# Designing a minibinder against immunity protein Imm6

A tyrosine on one of the target's helices, next to a valine and near a methionine, is the landmark of this site. Around it lie acidic side chains and several loops. The target is immunity protein Imm6 from Pasteurella skyensis, possibly a single domain of it, and the binder is a 94-residue miniprotein.

Target sequence: MQKSDFLTLTDIEKCKAVLKVCEQVIPLLKDNQNIYTAVNPATTKAKQFVLQQDIQASAISVFLDNIDEDNDLGMLVYQVKNDKEEQALDIIIYIIGFIANIAHKMENTISLMPAPVIEATDEVVFEIFALYEKLQVQ

Starting binder: GRRRRRRRRLFRRVLRLLLRRIATYLERGNYERARQYAEKAKERLVEEFGEAAEELGEEMIEYMEENPEEFAENEEEVHEILMEAAEEIEEAQQ

The predicted pose of the binder on its target:
Amino acid sequence: MQKSDFLTLTDIEKCKAVLKVCEQVIPLLKDNQNIYTAVNPATTKAKQFVLQQDIQASAISVFLDNIDEDNDLGMLVYQVKNDKEEQALDIIIYIIGFIANIAHKMENTISLMPAPVIEATDEVVFEIFALYEKLQVQ
Amino acid sequence: GRRRRRRRRLFRRVLRLLLRRIATYLERGNYERARQYAEKAKERLVEEFGEAAEELGEEMIEYMEENPEEFAENEEEVHEILMEAAEEIEEAQQ
């Protein structure tokens, strides 16, 4: 998708676009069962928001700021075994952060965003697209 | 080798992530949450560099609690100081 086309999308349309990338990236983690299993709750909540908009933004953003490390995607990065897994996990983390950012904005709870969610702006999505293209060449 | 270099790089990322969370919570006046993440940062320092890094982690927490605004404003510098000090601790154990 071209940068200019993405920027013209509504917030929910942007979420749908990045969620498709997330769904294509998750299978790249199949050989790392710990990470593959751990990302599923976060992606499930993000998908629920994108389709229904019927959950609190904190139900998504908690996966990027959680004192319980088993439910904290950023802490999972320590378990990657190679560059492909690291890149795949990074893409998922950025996408969850982007969707949570939009969810917090729609809820008017911007002041409650954890740091990784604050940072997940439209500009970060173009870094996600570049990483995704790099993974597809591999 | 490559796996140990990857592990150290990932640790540096994780520590940076924790310090940014600490800074955010300090800026919001949520000192309890900031303390919880500071304790995690100490635990990660000890896991990566050994028991000798426990005092470094305790000094970080003490600095944070006595100087919360300075910590939050300078979290990037705190990160570099911690990494330098921890690596010196590791070298001293050789």
């Amino acid at each position: 998708m071209q940068k200019s086309d993405f920027l013209t999308l509504t917030d929910i349309e942007k979420c749908k676009a990045v969620l498709k990338v997330c769904e294509q990236v998750i299978p790249l983690l199949k050989d790392n069962q710990n990470i593959y299993t751990a990302v599923n709750p976060a992606t499930t909540k993000a998908k629920q928001f994108v389709l229904q908009q019927d959950i609190q933004a904190s139900a998504i953003s908690v996966f990027l700021d959680n004192i319980d490390e088993d439910n904290d995607l950023g802490m999972l990065v320590y378990q990657v075994k190679n560059d492909k897994e690291e890149q795949a996990l990074d893409i998922i983390i950025y996408i969850i952060g982007f969707i949570a950012n939009i969810a917090h904005k729609m809820e008017n709870t911007i002041s409650l965003m954890p740091a990784p969610v604050i940072e997940a702006t439209d500009e970060v999505v173009f870094e996600i697209f570049a990483l995704y293209e790099k993974l597809q060449v591999q | 080798g490559r796996r140990r270099r990857r592990r150290r790089r990932l640790f540096r990322r994780v520590l940076r992530l924790l310090l940014r969370r600490i800074a955010t919570y300090l800026e919001r006046g949520n000192y309890e949450r900031a303390r919880q993440y500071a304790e995690k940062a100490k635990e990660r320092l000890v896991e990566e560099f050994g028991e000798a890094a426990e005092e470094l982690g305790e000094e970080m927490i003490e600095y944070m609690e006595e100087n919360p605004e300075e910590f939050a404003e300078n979290e990037e510098e705190v990160h570099e100081i911690l990494m330098e000090a921890a690596e010196e601790i590791e070298e001293a154990q050789q």

Every structure and binding effect here is computed by a model, and none is measured.

The binder faces the target with its first helix (here, positions 6 to 28) and its second (33 to 48). Residues numbered 64 or higher below belong to the target. Each candidate is made from the running best and compared with it, beginning with the starting binder.

## Candidate 1

The binder takes glutamate in place of Arg21 and valine in place of both Gln36 and Tyr37. Arg21 hydrogen-bonds to the target's Leu64 backbone and pairs with Asp72, Gln36 touches Ile67, and Tyr37 hydrogen-bonds to Asp65 and Asn66. Does this favour or disfavour binding?

Result: It strongly disfavours predicted binding. Glu21 puts a negative charge beside Asp65, and Val37 hardly reaches the loop, though Val36 still touches Ile67. Repulsion and lost hydrogen bonds probably both contribute.

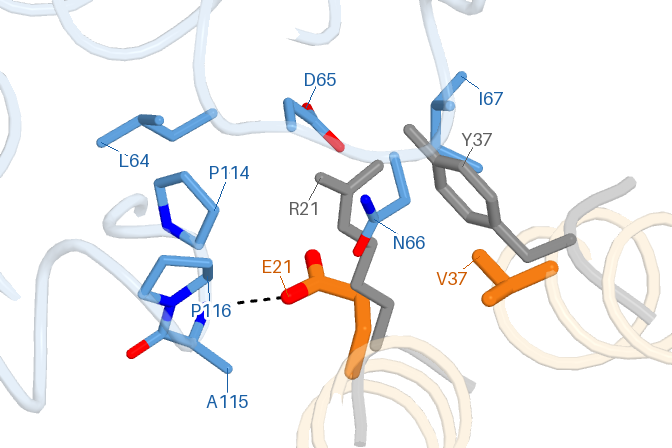
Glutamate in place of Arg21 and valine in place of Tyr37 near Asp65, Asn66 and Ile67, with old side chains gray, new ones orange and target residues blue. The close-ups each come from a single predicted structure, whose polar contacts are dashed; only those that persist from model to model count as bonds in the text.

## Candidate 2

Aspartate goes in place of Arg21, the partner of the target's Asp72, and histidine in place of Arg33, which pairs with Asp65. True or false: affinity rises.

Result: False; predicted affinity falls sharply. Asp21 sits close to Asp65, and His33 finds no lasting partner. This acidic patch seems to resist another acid, especially with two positive charges gone.

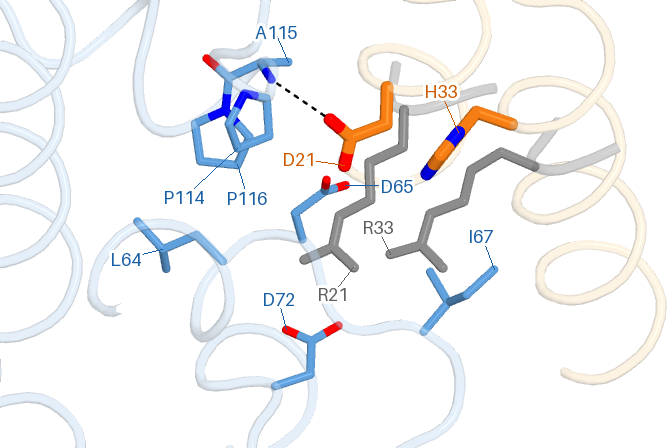
Aspartate in place of Arg21 and histidine in place of Arg33, near the target's Leu64, Asp65 and Asp72.

## Candidate 3

Methionine goes in place of Arg7, glutamine in place of Arg21 and serine in place of Gln36. Arg7 grazes the target's Tyr78, Arg21 bonds to Leu64 and Asp72, and Gln36 rests on Ile67. Does binding survive intact?

Result: Yes, it is predicted to stay about level, and the running best stands. Met7 packs against Tyr78, while Ser36 only brushes Ile67. Gln21 hydrogen-bonds to the backbones of Leu64 and Ala115, suggesting that a neutral donor can stand in for arginine.

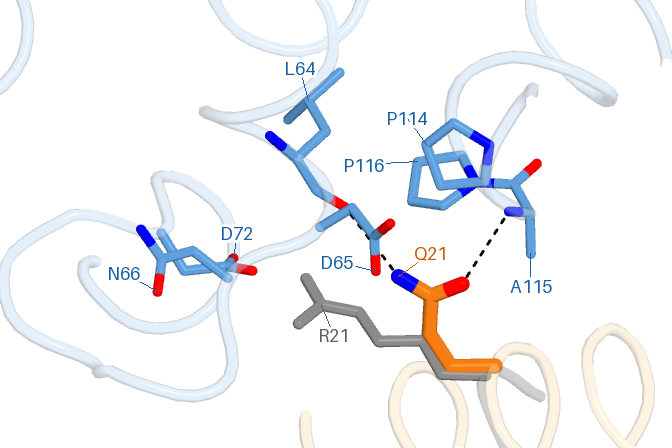
Glutamine in place of Arg21, near the target's Leu64, Asp72 and Ala115.

## Candidate 4

Isoleucine goes in place of Leu10, and leucine in place of both Arg28 and Arg44. Leu10 lies against the target's Val77, Tyr78 and Val80; Arg28 hydrogen-bonds to the backbones of Ser111 and Met113; Arg44 pairs with Glu69 and touches Met75. Is this a worse binder than the running best?

Result: Yes, it is predicted to bind worse. Ile10 misses Val80, Leu44 moves to Tyr78, and Leu28 loses the target. Leucine's side chain cannot hydrogen-bond to the loop, which may explain part of the loss.

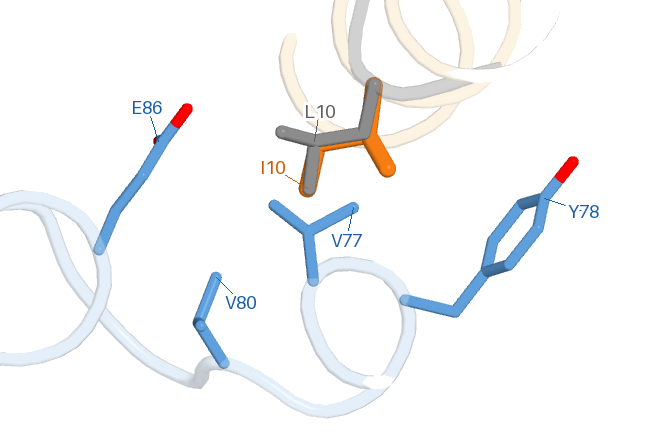
Isoleucine in place of Leu10, beside the target's Val77, Tyr78 and Val80.

## Candidate 5

Asparagine goes in place of Leu17, which rests on the target's Gly74, and phenylalanine in place of Arg44, which meets Glu69 and Met75. Is binding favoured or disfavoured?

Result: Predicted binding is favoured, and this becomes the running best. Phe44 packs against Tyr78, and Asn17 and the unchanged Leu18 touch Met75. More packing around these two target residues may outweigh the lost salt bridge, though neither mutation can be credited alone.

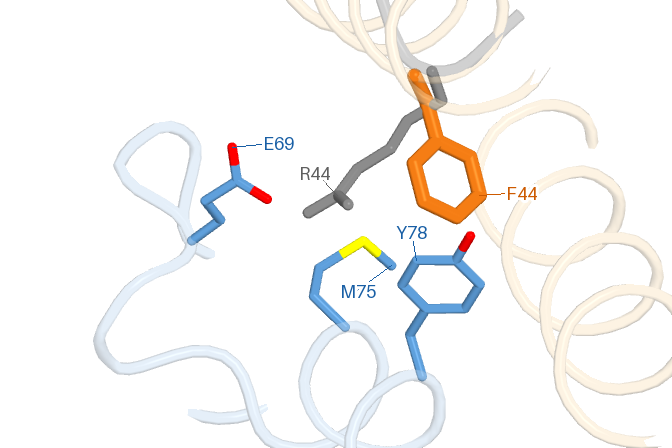
Phenylalanine in place of Arg44, with the target's Glu69, Met75 and Tyr78.

## Candidate 6

Phenylalanine goes in place of Tyr25, which hydrogen-bonds to the target's Asp65, and histidine in place of Phe44, which lies against Tyr78. True or false: this boosts affinity.

Result: False; predicted affinity stays about level, so neither mutation is kept. Phe25 loses the hydrogen bond but packs against Asp65 and Pro114. His44 touches and hydrogen-bonds to Glu69 and Tyr78, so a polar ring also appears to fit.

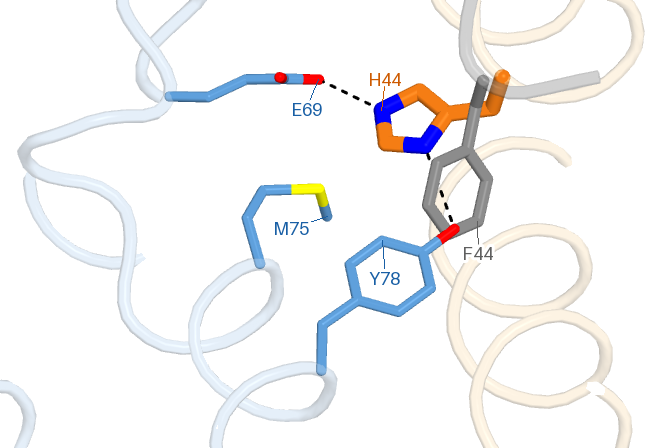
Histidine in place of Phe44, with the target's Glu69, Met75 and Tyr78.

## Candidate 7

Glycine goes in place of Arg13, phenylalanine in place of Arg21 and tyrosine in place of Arg28. These arginines bond, respectively, to the target's Glu86 and Asp90, to Leu64 and Asp72, and to Ser111 and Met113. Does binding come through intact?

Result: No, it is predicted to weaken. Gly13 loses contact, Phe21 lies against Ala115, Pro116 and Glu119, and Tyr28 meets Ile118. The new packing apparently fails to repay the lost polar bonds.

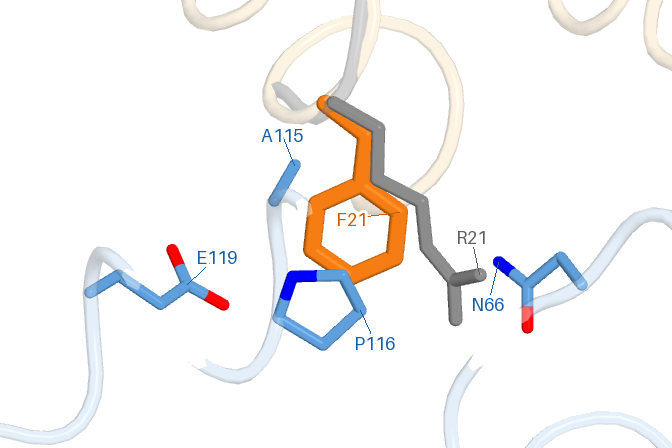
Phenylalanine in place of Arg21 near the target's Ala115, Pro116 and Glu119, with the old binder laid onto the new pose.

## Candidate 8

Proline goes in place of Arg13, which pairs with the target's Glu86 and Asp90, and valine in place of Leu18, which touches Met75. Is the binder worse for it?

Result: No, it is predicted to bind about the same, and the running best stays. Pro13 has no stable contact and Val18 only skims Met75, although Tyr37 now reaches that methionine. Since proline also tends to disrupt helices, the contacts hardly explain this tolerance. Arg13's salt bridges seem dispensable here.

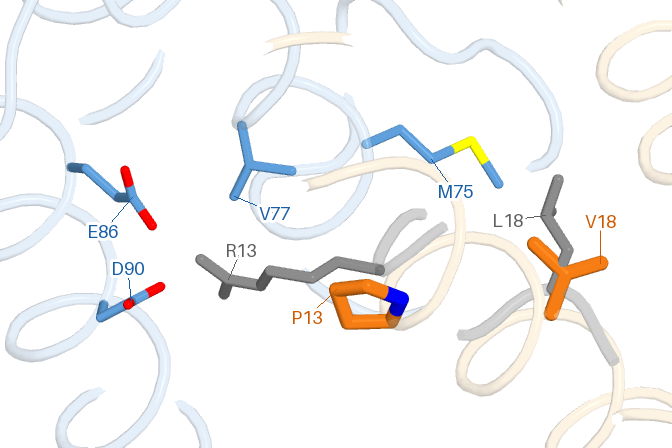
Proline in place of Arg13 and valine in place of Leu18, near the target's Met75, Glu86 and Asp90.

## Candidate 9

Threonine goes in place of Arg9, tyrosine in place of Phe11 and phenylalanine in place of Tyr25. Arg9 pairs with the target's Glu86, Phe11 touches Tyr78, and Tyr25 hydrogen-bonds to Asp65. Which way does binding move?

Result: It is predicted to decline. Tyr11 still meets Tyr78, but Thr9 loses the target and Phe25 scarcely touches Asp65. Phe25 was tolerated in candidate 6, so the lost salt bridge or the added hydroxyl at position 11 may matter more.

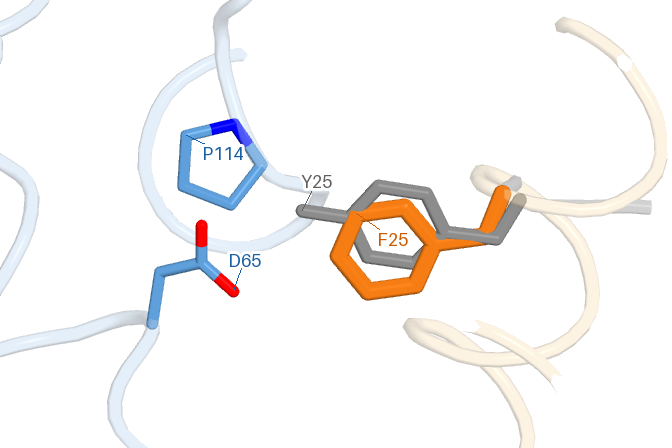
Phenylalanine in place of Tyr25, near the target's Asp65 and Pro114.

## Candidate 10

Valine goes in place of Arg7, and tyrosine in place of both Val14 and Lys40. Arg7 now hydrogen-bonds to the target's Tyr78, Val14 nestles against Met75, Val77 and Tyr78, and Lys40 bonds to Ile67 and Glu69. True or false: affinity goes up.

Result: False; predicted affinity drops steeply. Val7 and Tyr40 keep packing contacts but lose their polar bonds. Tyr14 turns toward Asp72, Gly74 and Met75, and Leu10 slips off Tyr78 and Val80. The ring may be too large for valine's niche.

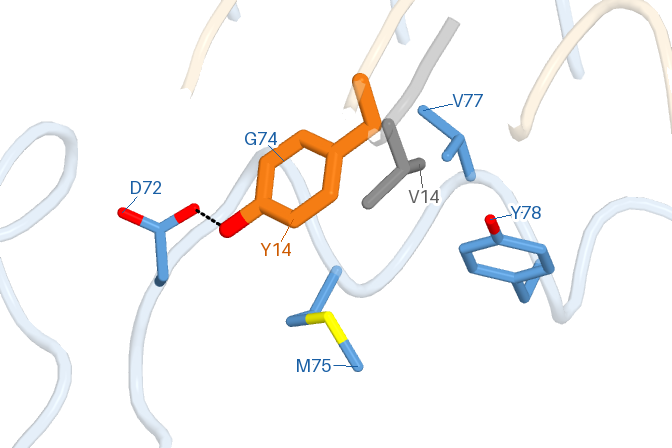
Tyrosine in place of Val14, among the target's Asp72, Gly74, Met75, Val77 and Tyr78.

## Candidate 11

Leucine goes in place of Phe11, and lysine in place of both Arg16 and Arg20. Phe11 touches the target's Tyr78, Arg16 has no regular partner, and Arg20 pairs with Glu119. Does binding survive intact?

Result: Yes, and it is predicted to improve, making this the running best. Leu11 keeps the Tyr78 contact, Lys16 stays free, and Lys20 both pairs with and packs against Glu119. Lys40 and Phe44 now reach Met75. A closer fit is plausible, but these conservative changes reveal no single cause.

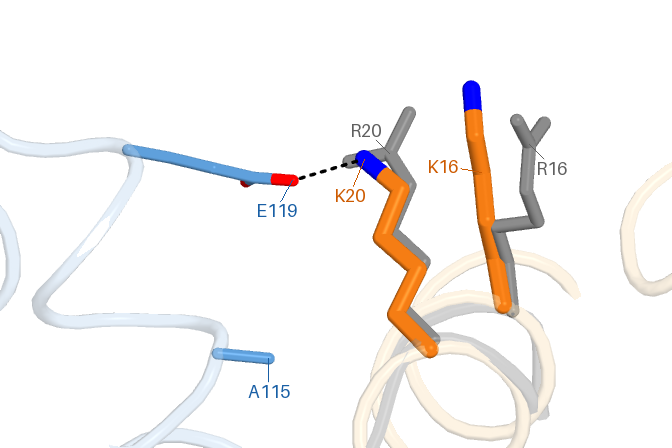
Lysine in place of both Arg20 and Arg16, with the target's Ala115 and Glu119.

## Candidate 12

Lysine goes in place of Arg7, valine in place of Leu10 and isoleucine in place of Phe44. All three originals contact the target's Tyr78; Leu10 also reaches Val80 and Glu86, and Phe44 reaches Met75. Is this a poorer binder?

Result: Yes, predicted binding is weaker. Lys7 loses contact, Val10 touches only Val77 and Tyr78, and Ile44 keeps Tyr78 but not Met75. The smaller side chains probably cover this hydrophobic patch less well.

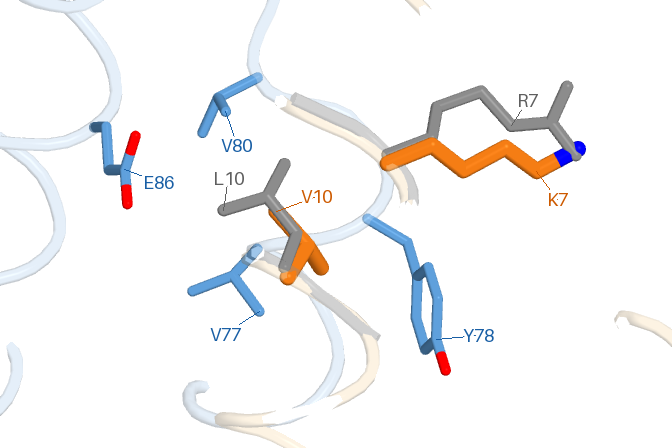
Valine in place of Leu10 and lysine in place of Arg7, near the target's Val77, Tyr78 and Val80.

## Candidate 13

Isoleucine goes in place of Arg7, valine in place of Leu11 and phenylalanine in place of Thr24. Arg7 and Leu11 contact the target's Tyr78, while Thr24 grazes Ala115. Does this help or hinder binding?

Result: It greatly hinders predicted binding. Ile7 and Val11 both lose Tyr78. Phe24 gains Pro114, Ala115 and Ile118, but Arg21 leaves Pro116 and Arg28 loses its bond to Ser111. Uncovering the tyrosine and crowding the loop may both be costly.

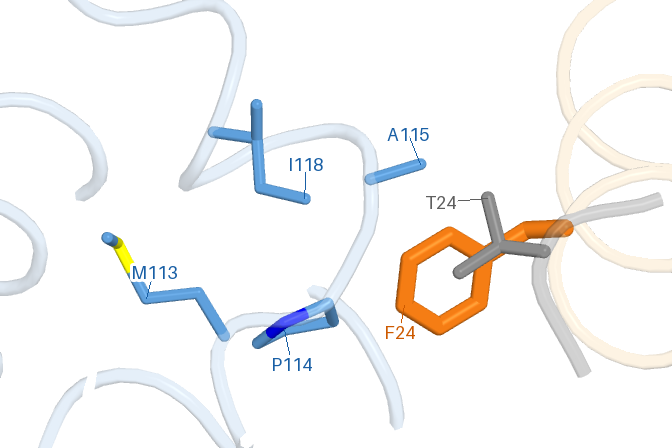
Phenylalanine in place of Thr24, beside the target's Pro114, Ala115 and Ile118.

## Candidate 14

Phenylalanine goes in place of both Leu10 and Val14, which flank the target's Tyr78, and glutamine in place of Arg28, which holds the loop from Ser111 to Met113. True or false: the binder gains affinity.

Result: False; predicted affinity is far lower. Phe10 loses Tyr78, Phe14 loses Val77, and Gln28 makes only glancing contacts. The rings probably fit this surface poorly, and glutamine may be too short to hold the loop.

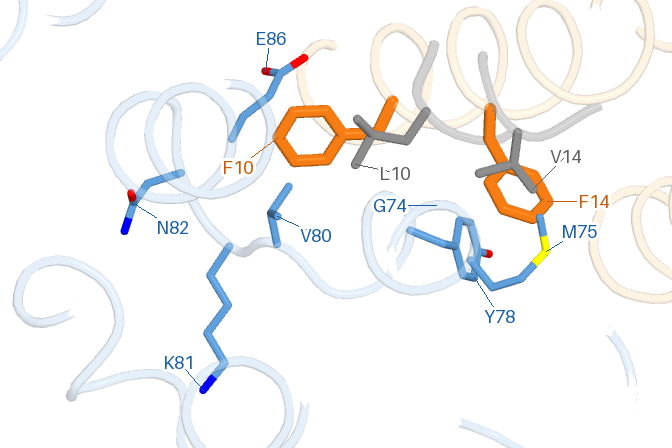
Phenylalanine in place of both Leu10 and Val14, near the target's Met75, Tyr78, Val80 and Glu86.

## Candidate 15

Methionine goes in place of Leu10, Leu18 and Arg21. Leu10 touches the target's Tyr78, Val80 and Glu86, Leu18 touches Met75, and Arg21 bonds to Leu64 and Asp72. Is binding preserved?

Result: No, it is predicted to weaken. Met10 and Met18 retain the old contacts, but Met21 merely packs against Asp65, Pro114 and Ala115. The missing Leu64 hydrogen bond, which glutamine kept in candidate 3, is a likely contributor.

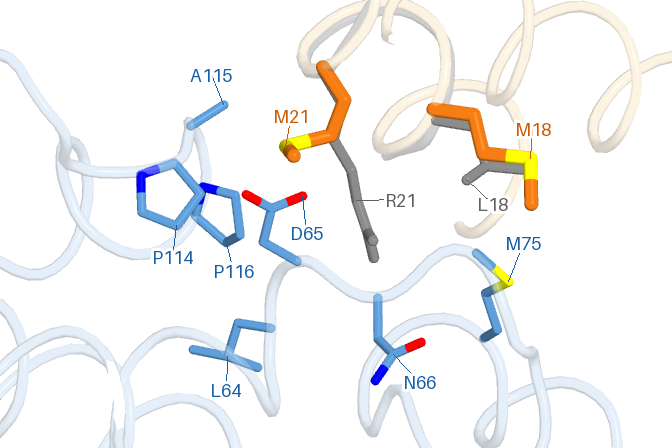
Methionine in place of both Arg21 and Leu18, near the target's Leu64, Asp65, Met75 and Ala115.

## Candidate 16

Leucine goes in place of both Arg6 and Phe44, and lysine in place of Arg28. Arg6 pairs with the target's Asp83 and Glu86, Phe44 covers Met75 and Tyr78, and Arg28 holds the loop around Leu112. Is this binder worse than the running best?

Result: Yes, it is expected to bind worse. Lys28 keeps the backbone hydrogen bonds but not the Leu112 contact. Leu6 touches only Lys81, and Leu44 leaves Met75 and Tyr78. Lost charge pairing and lost ring packing are both plausible causes.

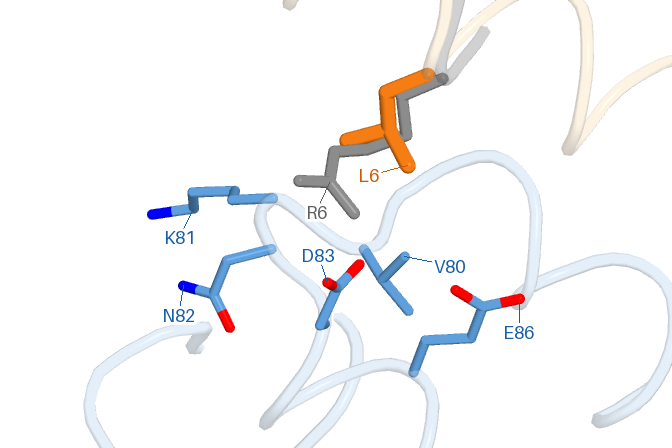
Leucine in place of Arg6, near the target's Lys81, Asp83 and Glu86.

## Candidate 17

Glutamine goes in place of Leu10, isoleucine in place of Arg13 and alanine in place of Val14. Leu10 and Val14 pack around the target's Tyr78, and Arg13 pairs with Glu86 and Asp90. Is binding favoured or disfavoured?

Result: Predicted binding is heavily disfavoured. Gln10 hydrogen-bonds to the backbones of Val77 and Val80, Ile13 touches Val77, and Ala14 keeps only Tyr78. Since candidate 8 tolerated losing Arg13, reduced hydrophobic packing at positions 10 and 14 is the likelier cause.

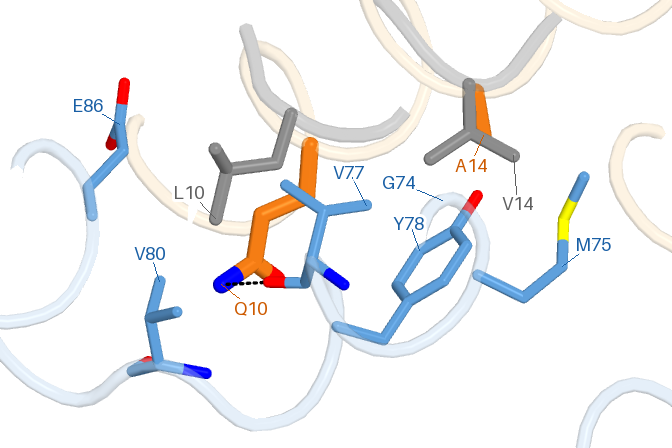
Glutamine in place of Leu10 and alanine in place of Val14, near the target's Met75, Val77, Tyr78 and Val80.

## The overall best design

Candidate 11 is the overall best, with a confidently modelled interface and far better predicted binding than the start. It carries Asn17 and Phe44 from candidate 5, plus Leu11, Lys16 and Lys20.

Final binder: GRRRRRRRRLLRRVLKNLLKRIATYLERGNYERARQYAEKAKEFLVEEFGEAAEELGEEMIEYMEENPEEFAENEEEVHEILMEAAEEIEEAQQ

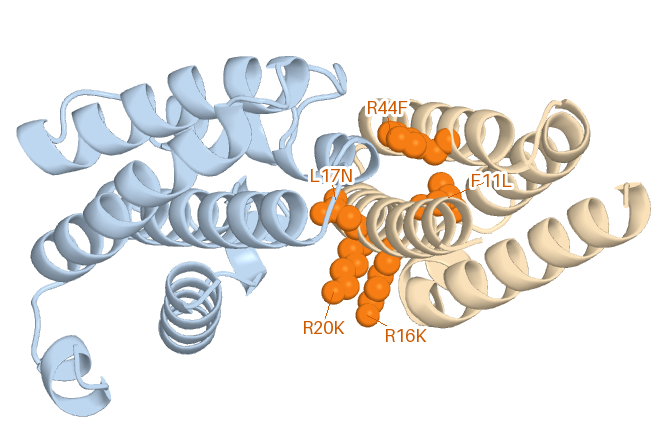
The whole final complex, with the target pale blue, the binder pale orange and side chains that differ from the start as orange spheres.

## What this target wants

Because mutations came in groups, each preference is an inference. Around the target's Met75, Val77, Tyr78 and Val80, the predictions favour well-fitted hydrophobic side chains: leucine at binder positions 10 and 11, valine at 14, and a ring at 44, with histidine tolerated alongside phenylalanine.

Around that patch, they favour positive charges and hydrogen-bond donors. Arg6 and Arg9 face the target's Asp83 and Glu86, Lys20 faces Glu119, and Arg33, Tyr37 and Lys40 hold the loop from Asp65 to Glu69. Position 21 suits arginine or glutamine reaching the Leu64 backbone, and 28 suits arginine against the Ser111 loop. Arg13 and Tyr25 appear more negotiable.

The predictions argue against acids or purely hydrophobic side chains at 21, rings or alanine at 14, replacing Leu10 or Arg28, and shortening side chains until they no longer reach the target's Tyr78.